Interviewer: The target is a MarR family winged helix-turn-helix transcriptional regulator, with this sequence: MTDQTPAPLGALALQLLRLFESELFTAMQQAGYPDLRLRHSSVLTAIDPAGTRLTVLAARAGMTPQSMGELVDDLESSGYLTRVNDPTDRRARLIIFTDRGQVAMRACREIAVAIDRRYATLVGPHEYDAARTTLIALRDKLTAEPAE

The starting binder is an antibody Fv: VH: EVQLQESGPSLVKPSQTLSLTCSVTGDSSRIYLYSWIRKFPGNKLEYMGYIILEELTYYHPSLKSRISITRDTSKNQYYLQLNSVTTEDTATYYCASGANDVWGAGTTVTVSS VL: DIVLTQSPATLSVTPGDSVSLSCRASQSISSYLHWYQQKSHESPRLLIKYASTRESGIPSRFSGSGSGTDFTLSINSVETEDFGMYFCQQWFSKPFTFGGGTKLEIK

Modelled complex:
């Protein structure tokens, strides 16, 4: 028996995601951000520039407020996030990036793009772009509203 | 277990370009960041800059106008180029990998007429 | 730039003594401080990363502590191979800076 049977799309996508994330977070750690981990990505991608309330972050990430609170506390203790008063409600706090957090997220974006370009060189830039375009089209079809 | 070794000239004249090579051997498959550090006479260390993933660079602001760090993955080497050197660039130059986990042996460069 | 001040500049001890080396930052660097050893005619060697995490292969007599602005490298029962220079480095903010070093020498 051979390994010639194609992996289902879901298995392949998960394998590639894990490889990409392993490289991304290892490179981030080497660049001076050792306390950023994969588990933080849902929090870090959900924060608005003007700040976001904890319950809104939790809803965006599909998590409970308690679980989101633990991730936010971890990132606050590591110096990436902080809480400030909501100017529209004295009893509420907004979660924002610190200056260090903003720099870290910029670095993360740049590293992610560099990894993506390296992947393109491994398989051919044209082939890689065609694959991306196909995946985008598939996602769009699967999320499109039915015809009227 | 990666090993690093610097190579290049030991004497460079003022106004010339200093060019150094760092050769990487061993398992570097999980090393994404490579850096150059120099130690001046008097034991002062300066972090000169790094390269991540063959293209993303950071340079010390005082060097930014005259430094270049590049990588040739096919040769498993990376390079330092420092333009317009002066006697103040006399130092021992080290390459390092990751978060400075591994250092090369160092190479001493004297800038003198 | 973040300035790291190491003290003392020189520390003379007898093998078997326990010592502490200080590194103080000009502003908070959280725990983003590394300690290096450099013996004569050798390259620097990473001892402690992120204030308190011992690098693999480093003897347990070396330990690090501190957070914020004040950091300490401790060597419990100094051995003859421990003499040399010790440097701290911050990885909190660019440019990444080093301390001026502490020379550990035999009394």
């Amino acid at each position: 028996m051979t390994d010639q049977t194609p992996a289902p799309l879901g298995a392949l996508a998960l394998q590639l995601l894990r490889l990409f994330e392993s490289e991304l977070f290892t490179a981030m750690q080497q660049a001076g951000y050792p306390d950023l981990r994969l588990r933080h990505s849902s929090v870090l991608t959900a924060i608005d520039p003007a700040g976001t309330r904890l319950t809104v972050l939790a809803a965006r990430a599909g998590m409970t407020p308690q679980s989101m609170g633990e991730l936010v506390d971890d990132l606050e203790s590591s110096g990436y996030l902080t809480r400030v008063n909501d100017p529209t409600d004295r009893r509420a706090r907004l979660i924002i990036f610190t200056d260090r957090g903003q720099v870290a997220m910029r670095a993360c974006r740049e590293i992610a793009v560099a990894i993506d370009r390296r992947y393109a060189t491994l398989v051919g830039p044209h082939e890689y772009d065609a694959a991306r375009t196909t995946l985008i089209a598939l996602r769009d079809k699967l999320t499109a509203e039915p015809a009227e | 277990e990666v090993q690093l070794q610097e190579s290049g000239p030991s004497l460079v004249k003022p106004s010339q370009t200093l060019s150094l090579t760092c050769s990487v051997t061993g398992d570097s498959s999980r090393i994404y960041l490579y850096s150059w550090i120099r130690k001046f006479p008097g034991n002062k260390l300066e972090y000169m800059g790094y390269i991540i993933l063959e293209e993303l660079t950071y340079y010390h602001p005082s060097l930014k106008s005259r430094i270049s760090i590049t990588r040739d993955t096919s040769k498993n080497q990376y390079y330092l180029q420092l333009n317009s050197v002066t006697t103040e660039d006399t130092a021992t130059y080290y390459c390092a990998s990751g978060a400075n986990d591994v250092w090369g042996a160092g190479t001493t460069v004297t800038v003198s007429s | 730039d973040i300035v790291l001040t190491q003290s003392p500049a020189t520390l003379s001890v007898t093998p078997g003594d326990s010592v502490s080396l200080s590194c103080r930052a000009s502003q908070s660097i959280s725990s983003y401080l590394h300690w290096y050893q450099q013996k004569s005619h050798e390259s620097p060697r990473l001892l402690i990363k992120y204030a308190s995490t011992r690098e693999s292969g480093i003897p347990s007599r070396f330990s690090g502590s501190g957070s914020g602005t004040d950091f300490t490298l401790s060597i419990n029962s100094v051995e003859t191979e421990d003499f040399g220079m010790y440097f701290c480095q911050q990885w909190f903010s660019k440019p990444f800076t080093f301390g001026g070093g502490t020379k550990l020498e035999i009394k």

Where is the site?

Designer: It spans target helix residues from S22 to A31, the following loop through D35, and patches around S78, R100 and E110 to R117. Numbering is sequential along each chain, not an antibody scheme. All structures and binding effects here are computed predictions, not measurements.

Interviewer: Each trial is compared with the best design so far, the reference. What about heavy-chain L33Y with light-chain Y32E+S93K?

Designer: Heavy-chain L33 rests against target Q30 and A31, light-chain Y32 meets target P34, D35 and R100, and light-chain S93 has no steady partner. The set is predicted to be very harmful. No reliable pose emerges, so contacts cannot explain why.

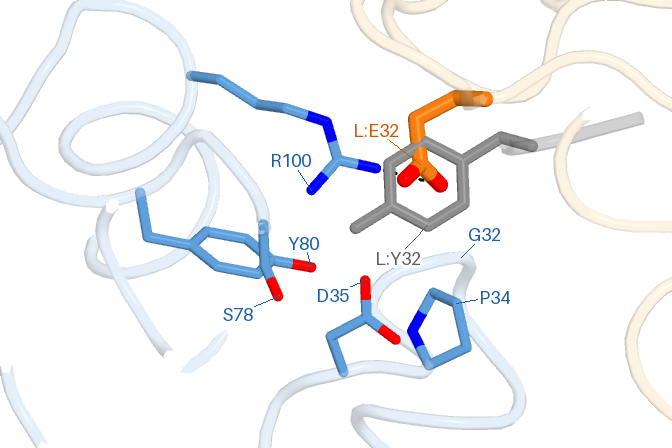
Light-chain Y32E near target P34, D35 and R100, with the old side chain gray, the new one orange and target residues blue. Throughout, dashed lines are the polar contacts of just the one model drawn; some don't hold up in repeat predictions, and the text doesn't count them.

Interviewer: How does heavy-chain L33V+L53F+A99L fare?

Designer: L33 touches target Q30 and A31, L53 lies against target A114 and I115, and A99 grazes target Q30. The edits are predicted to be harmless, without gain, so the reference stays. Valine keeps the old contacts, phenylalanine adds target A27 and R118, and leucine settles against target Q30. More contact need not mean a better design.

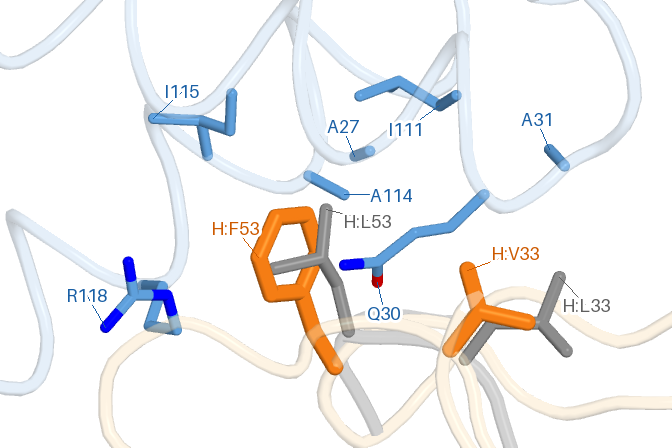
Heavy-chain L53F+L33V near target A27, Q30, A31, A114 and I115.

Interviewer: And heavy-chain I52T+L56W with light-chain Y32E?

Designer: Heavy-chain I52 touches target I111, and heavy-chain L56 covers target E110, I111 and A114. The light-chain tyrosine meets target P34, D35 and R100. This is predicted to be strongly harmful, leaving no dependable pose. An acid near target D35 may contribute, but no edit is isolated.

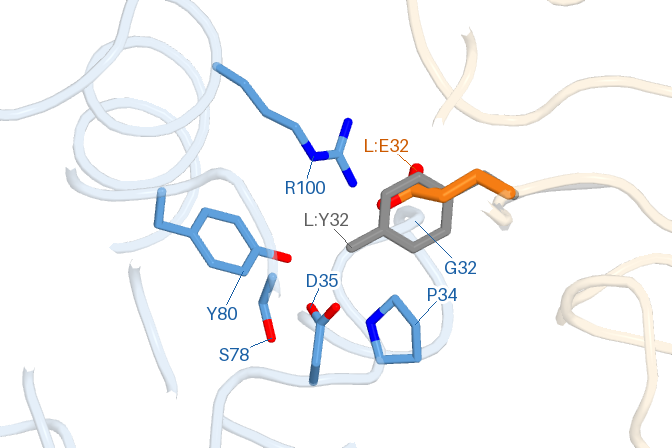
Light-chain Y32E, laid onto the earlier design's pose, near target P34, D35 and R100.

Interviewer: What happens with heavy-chain R30G+Y32K+L56I?

Designer: R30 hydrogen-bonds to target S22 and T26, Y32 lies across target E23, T26 and A27, and L56 covers target E110, I111 and A114. The combination is predicted to be harmful. Isoleucine keeps its partners, but glycine loses the side-chain hydrogen bonds. Lysine forms a salt bridge with target E23 yet approaches the like-charged target R118, which may offset that gain.

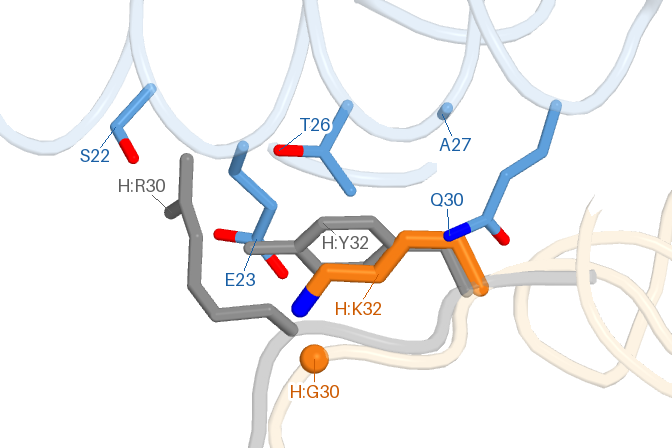
Heavy-chain Y32K+R30G near target S22, E23, T26 and A27.

Interviewer: What about heavy-chain L56R with light-chain Y32V+F92W?

Designer: The leucine sits on target E110, I111 and A114. Both light-chain rings touch target R100, and the tyrosine also reaches target P34 and D35. These edits are predicted to be very harmful. Without a trustworthy pose, disrupted packing is only a guess.

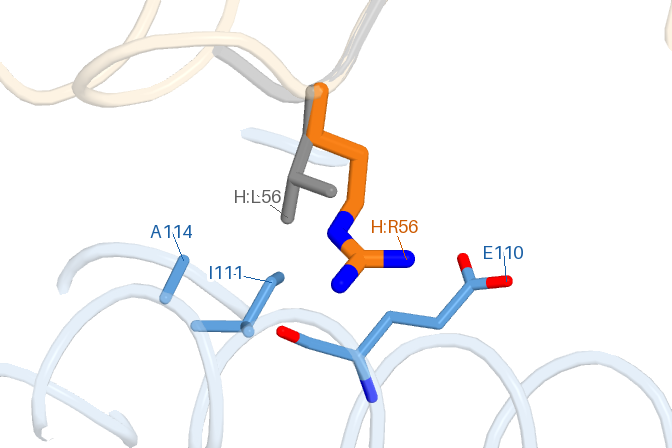
Heavy-chain L56R, laid onto the earlier design's pose, near target E110, I111 and A114.

Interviewer: And heavy-chain L33W+E55Q with light-chain F96W?

Designer: The leucine meets target Q30 and A31, the glutamate pairs with target R117, and the phenylalanine brushes target A31. Together the edits are predicted to be severely harmful, with no reliable pose. Both large aromatics tried at heavy-chain 33 accompany this result, which hints at crowding without establishing it.

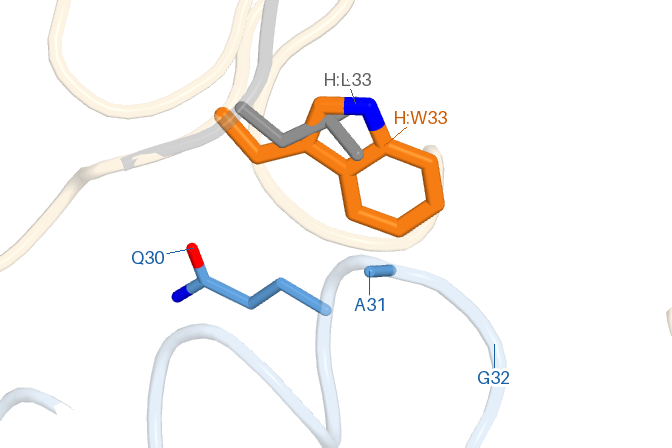
Heavy-chain L33W near target Q30, A31 and G32.

Interviewer: How about heavy-chain Y32R+L53A with light-chain Y32W?

Designer: Heavy-chain Y32 covers target E23, T26 and A27, heavy-chain L53 meets target A114 and I115, and light-chain Y32 touches target P34, D35 and R100. This trial is predicted to be very harmful. The pose is too uncertain to supply a reason.

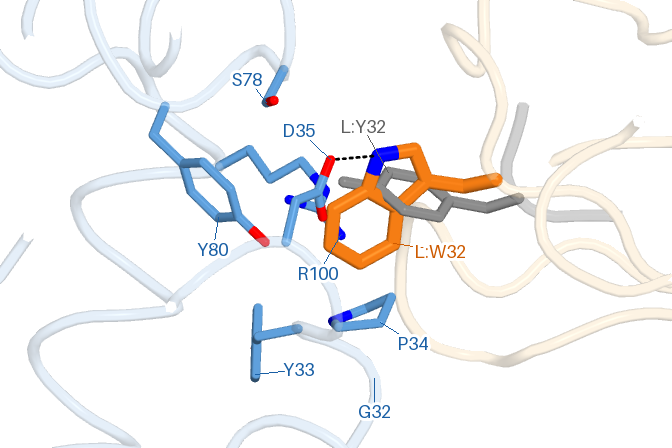
Light-chain Y32W near target P34, D35 and R100.

Interviewer: What does light-chain S31K+F96W do?

Designer: S31 has no lasting contact, and F96 only skims target A31. The pair is predicted to be helpful and enters the reference. Lysine forms a salt bridge with target D35, while tryptophan rests on target A31 and G32. Light-chain W91 also gains target G32. Charge pairing and a broader ring against small residues may both contribute.

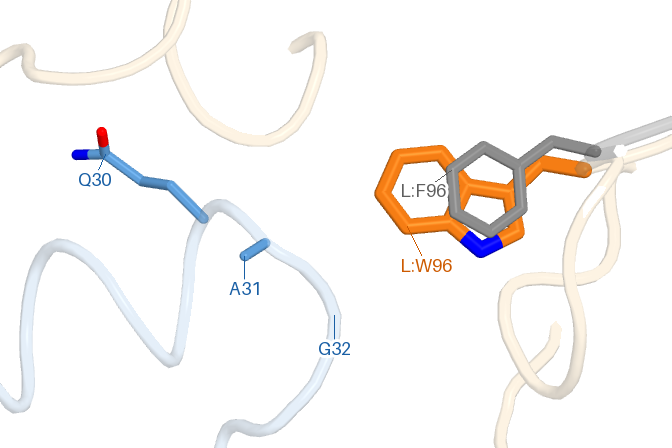
Light-chain F96W near target Q30, A31 and G32.

Interviewer: And heavy-chain R30P with light-chain F92I?

Designer: The arginine hydrogen-bonds to target S22 and T26, and the phenylalanine lies against target R100. Replacing them is predicted to be harmful. Both positions keep their backbone hydrogen bonds but lose those side-chain contacts, the likely cost. Light-chain W91 also leaves target G32.

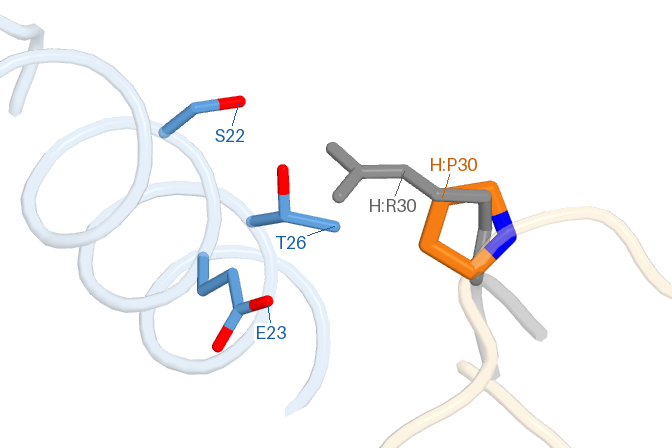
Heavy-chain R30P near target S22, E23 and T26.

Interviewer: What about heavy-chain A99I+N100L with light-chain S30I?

Designer: The alanine grazes target Q30, and the other two lack steady partners. These edits are predicted to be helpful, and all carry forward. Heavy-chain I99 lies against target Q29 and Q30, light-chain I30 brushes target S77 to G79, and heavy-chain L100 stays unengaged. Nearby, heavy-chain Y32 gains packing with target Q30 and light-chain Y50 bonds to target Q29, while light-chain Y32 eases off target D35. A closer fit around the glutamines may explain the gain.

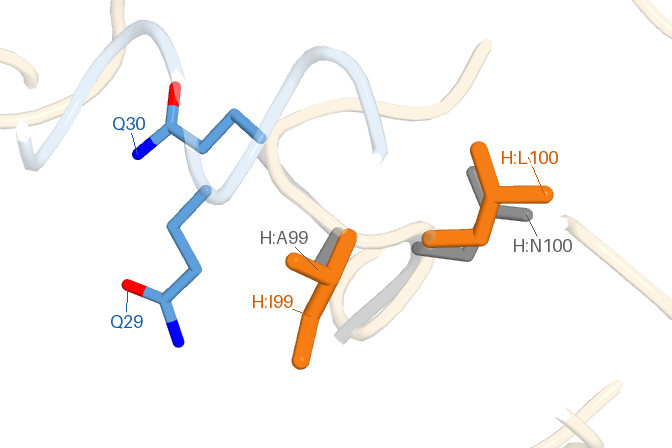
Heavy-chain A99I+N100L near target Q29 and Q30.

Interviewer: How does heavy-chain Y32F with light-chain I30S+Y32E compare?

Designer: Heavy-chain Y32 covers target E23, T26, A27 and Q30, and light-chain I30 skims target S77 to G79. Light-chain Y32 now meets target P34, S78 and R100, bonding to that serine's backbone. The set is predicted to be very harmful. Phenylalanine preserves the contacts, while the new serine disengages. Glutamate pairs with target R100 but loses target S78 and sits near target D35, so lost packing and repulsion are plausible causes.

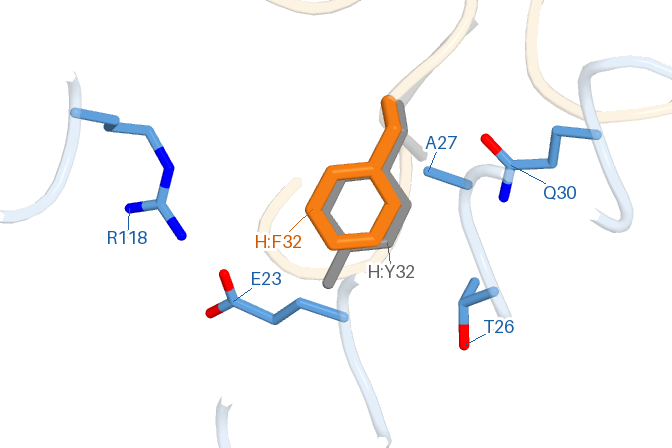
Heavy-chain Y32F near target E23, T26, A27 and Q30.

Interviewer: And heavy-chain L53F with light-chain W96R?

Designer: The leucine touches target A114 and I115, and the tryptophan target A31. This pair is predicted to be harmless but no better, so it is not kept. Phenylalanine adds target A27, and arginine bonds to the backbone of target A31. Heavy-chain Y32 and I99 lose packing around target Q30, perhaps cancelling those gains.

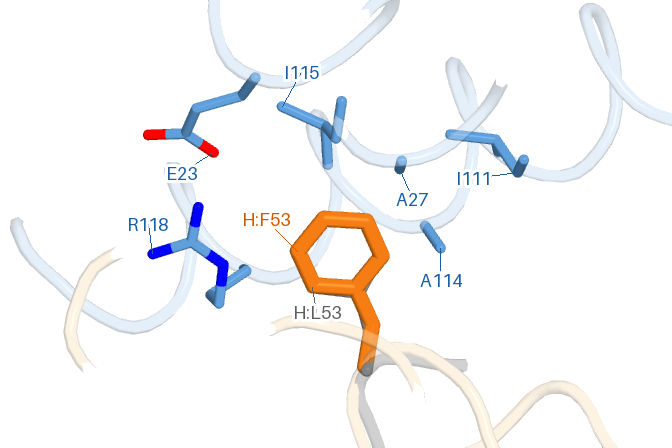
Heavy-chain L53F near target A27, A114 and I115.

Interviewer: What comes of heavy-chain I52L with light-chain R54L+W91L?

Designer: The isoleucine meets target I111, the arginine has no steady partner, and the tryptophan rests on target G32. The result is predicted to be helpful and becomes the reference. Heavy-chain L52 keeps target I111, which heavy-chain L53 now reaches too. Light-chain L91 only grazes target G32 and R100, and light-chain L54 remains unengaged. Better hydrophobic fit is possible, but the contacts explain little.

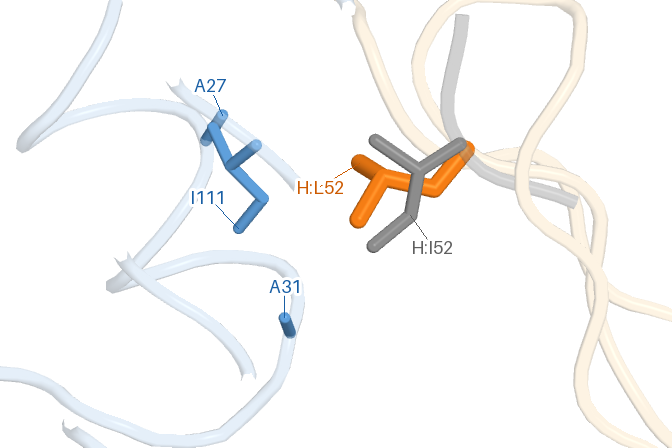
Heavy-chain I52L near target A27, A31 and I111.

Interviewer: What about heavy-chain E55Q with light-chain K94D?

Designer: The glutamate touches target A114 and forms a salt bridge with target R117. The lysine hydrogen-bonds to target Y33 and the backbone of target A31. Changing both is predicted to be harmful. Glutamine scarcely reaches target R117, and aspartate holds no steady contact. Either polar loss could be responsible.

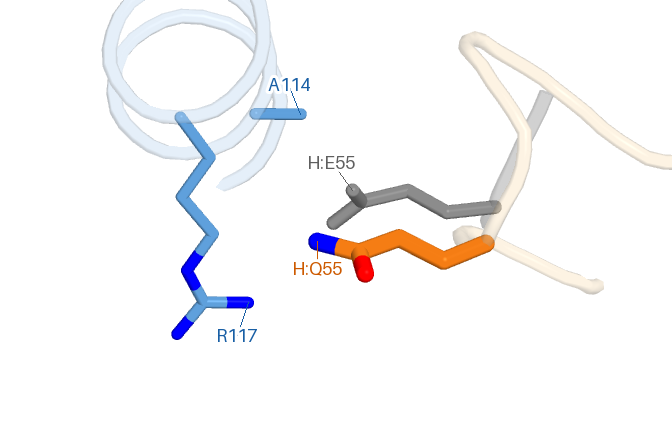
Heavy-chain E55Q near target A114 and R117.

Interviewer: And heavy-chain Y32D+L33I with light-chain Y32N?

Designer: The heavy-chain pair spans target E23, T26, A27, Q30 and A31, while the light-chain tyrosine meets target P34, S78 and R100. The edits are predicted to be strongly harmful. Aspartate loses target E23 and T26, isoleucine loses target A31, and asparagine offers only a hydrogen bond to target R100. Small polar groups seem poor substitutes for broad rings here.

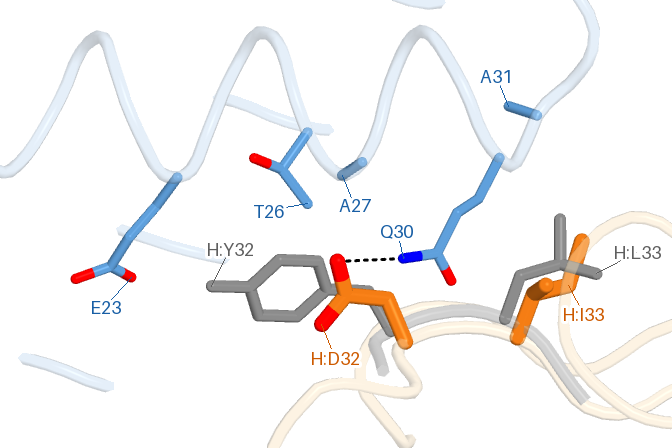
Heavy-chain Y32D+L33I near target E23, T26, A27, Q30 and A31.

Interviewer: How does heavy-chain Y32G+L56Y+I99T fare?

Designer: Y32 covers target E23, T26, A27 and Q30, L56 meets target E110, I111 and A114, and I99 touches target Q29 and Q30. This is predicted to be harmful. The new tyrosine bonds to target E110 but loses target A114. Glycine and threonine make only glancing contact, so thinner packing around target Q30 probably matters.

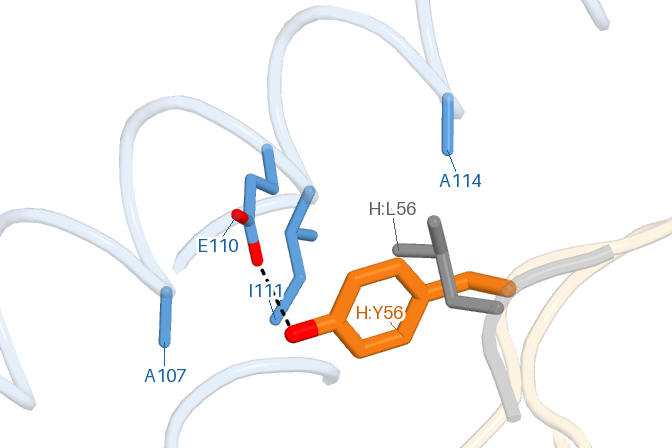
Heavy-chain L56Y near target E110, I111 and A114.

Interviewer: What happens with heavy-chain Y32K+G98L?

Designer: Y32 lies along target E23, T26, A27 and Q30, and G98 brushes target Q30. The pair is predicted to be harmful. Neither new residue holds a contact, and heavy-chain R30 loses its backbone bond to target Q30 while pairing with target E23. Lysine stays engaged in the earlier Y32K trial, so the leucine or the changed reference may be shifting the loop.

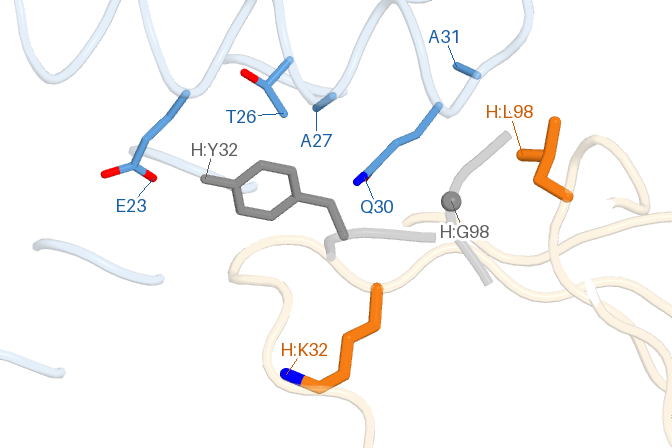
Heavy-chain Y32K+G98L near target E23, T26, A27 and Q30.

Interviewer: Which design is best overall?

Designer: It carries heavy-chain I52L+A99I+N100L and light-chain S30I+S31K+R54L+W91L+F96W. It is predicted to be far better than the start, with a confidently modelled interface.

Its sequence is: VH: EVQLQESGPSLVKPSQTLSLTCSVTGDSSRIYLYSWIRKFPGNKLEYMGYILLEELTYYHPSLKSRISITRDTSKNQYYLQLNSVTTEDTATYYCASGILDVWGAGTTVTVSS VL: DIVLTQSPATLSVTPGDSVSLSCRASQSIIKYLHWYQQKSHESPRLLIKYASTLESGIPSRFSGSGSGTDFTLSINSVETEDFGMYFCQQLFSKPWTFGGGTKLEIK

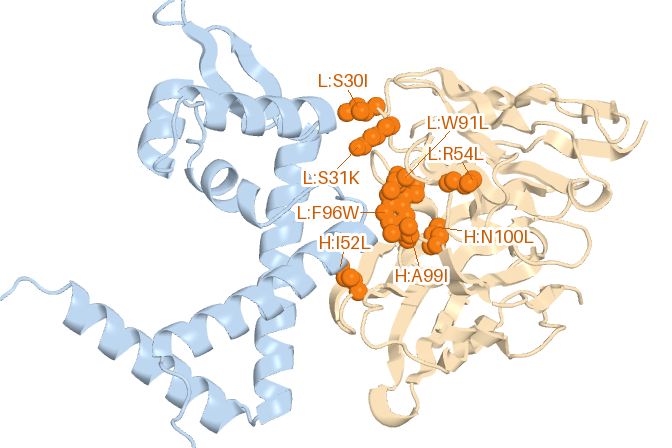
The whole final complex, with the target pale blue, the binder pale orange and side chains that differ from the start as orange spheres.

Interviewer: What does this target want from a binder?

Designer: Along the target helix carrying Q30, the predictions favor heavy-chain R30 for hydrogen bonds, a ring at heavy-chain 32, and aliphatic side chains at heavy-chain 33 and 99. Leucines at heavy-chain 52, 53 and 56 suit the hydrophobic patch of target I111, A114 and I115. On the light chain, they favor aromatic Y32, F92 and W96, covering target P34, R100 and A31. Polar partners complete the interface: heavy-chain E55 for target R117, light-chain K31 for target D35, and light-chain K94 for target A31 and Y33.

The predictions disfavor large rings at heavy-chain 33, charged residues or glycine at heavy-chain 32, and every replacement tried for light-chain Y32. Because the edits come in groups, each of these preferences remains an inference.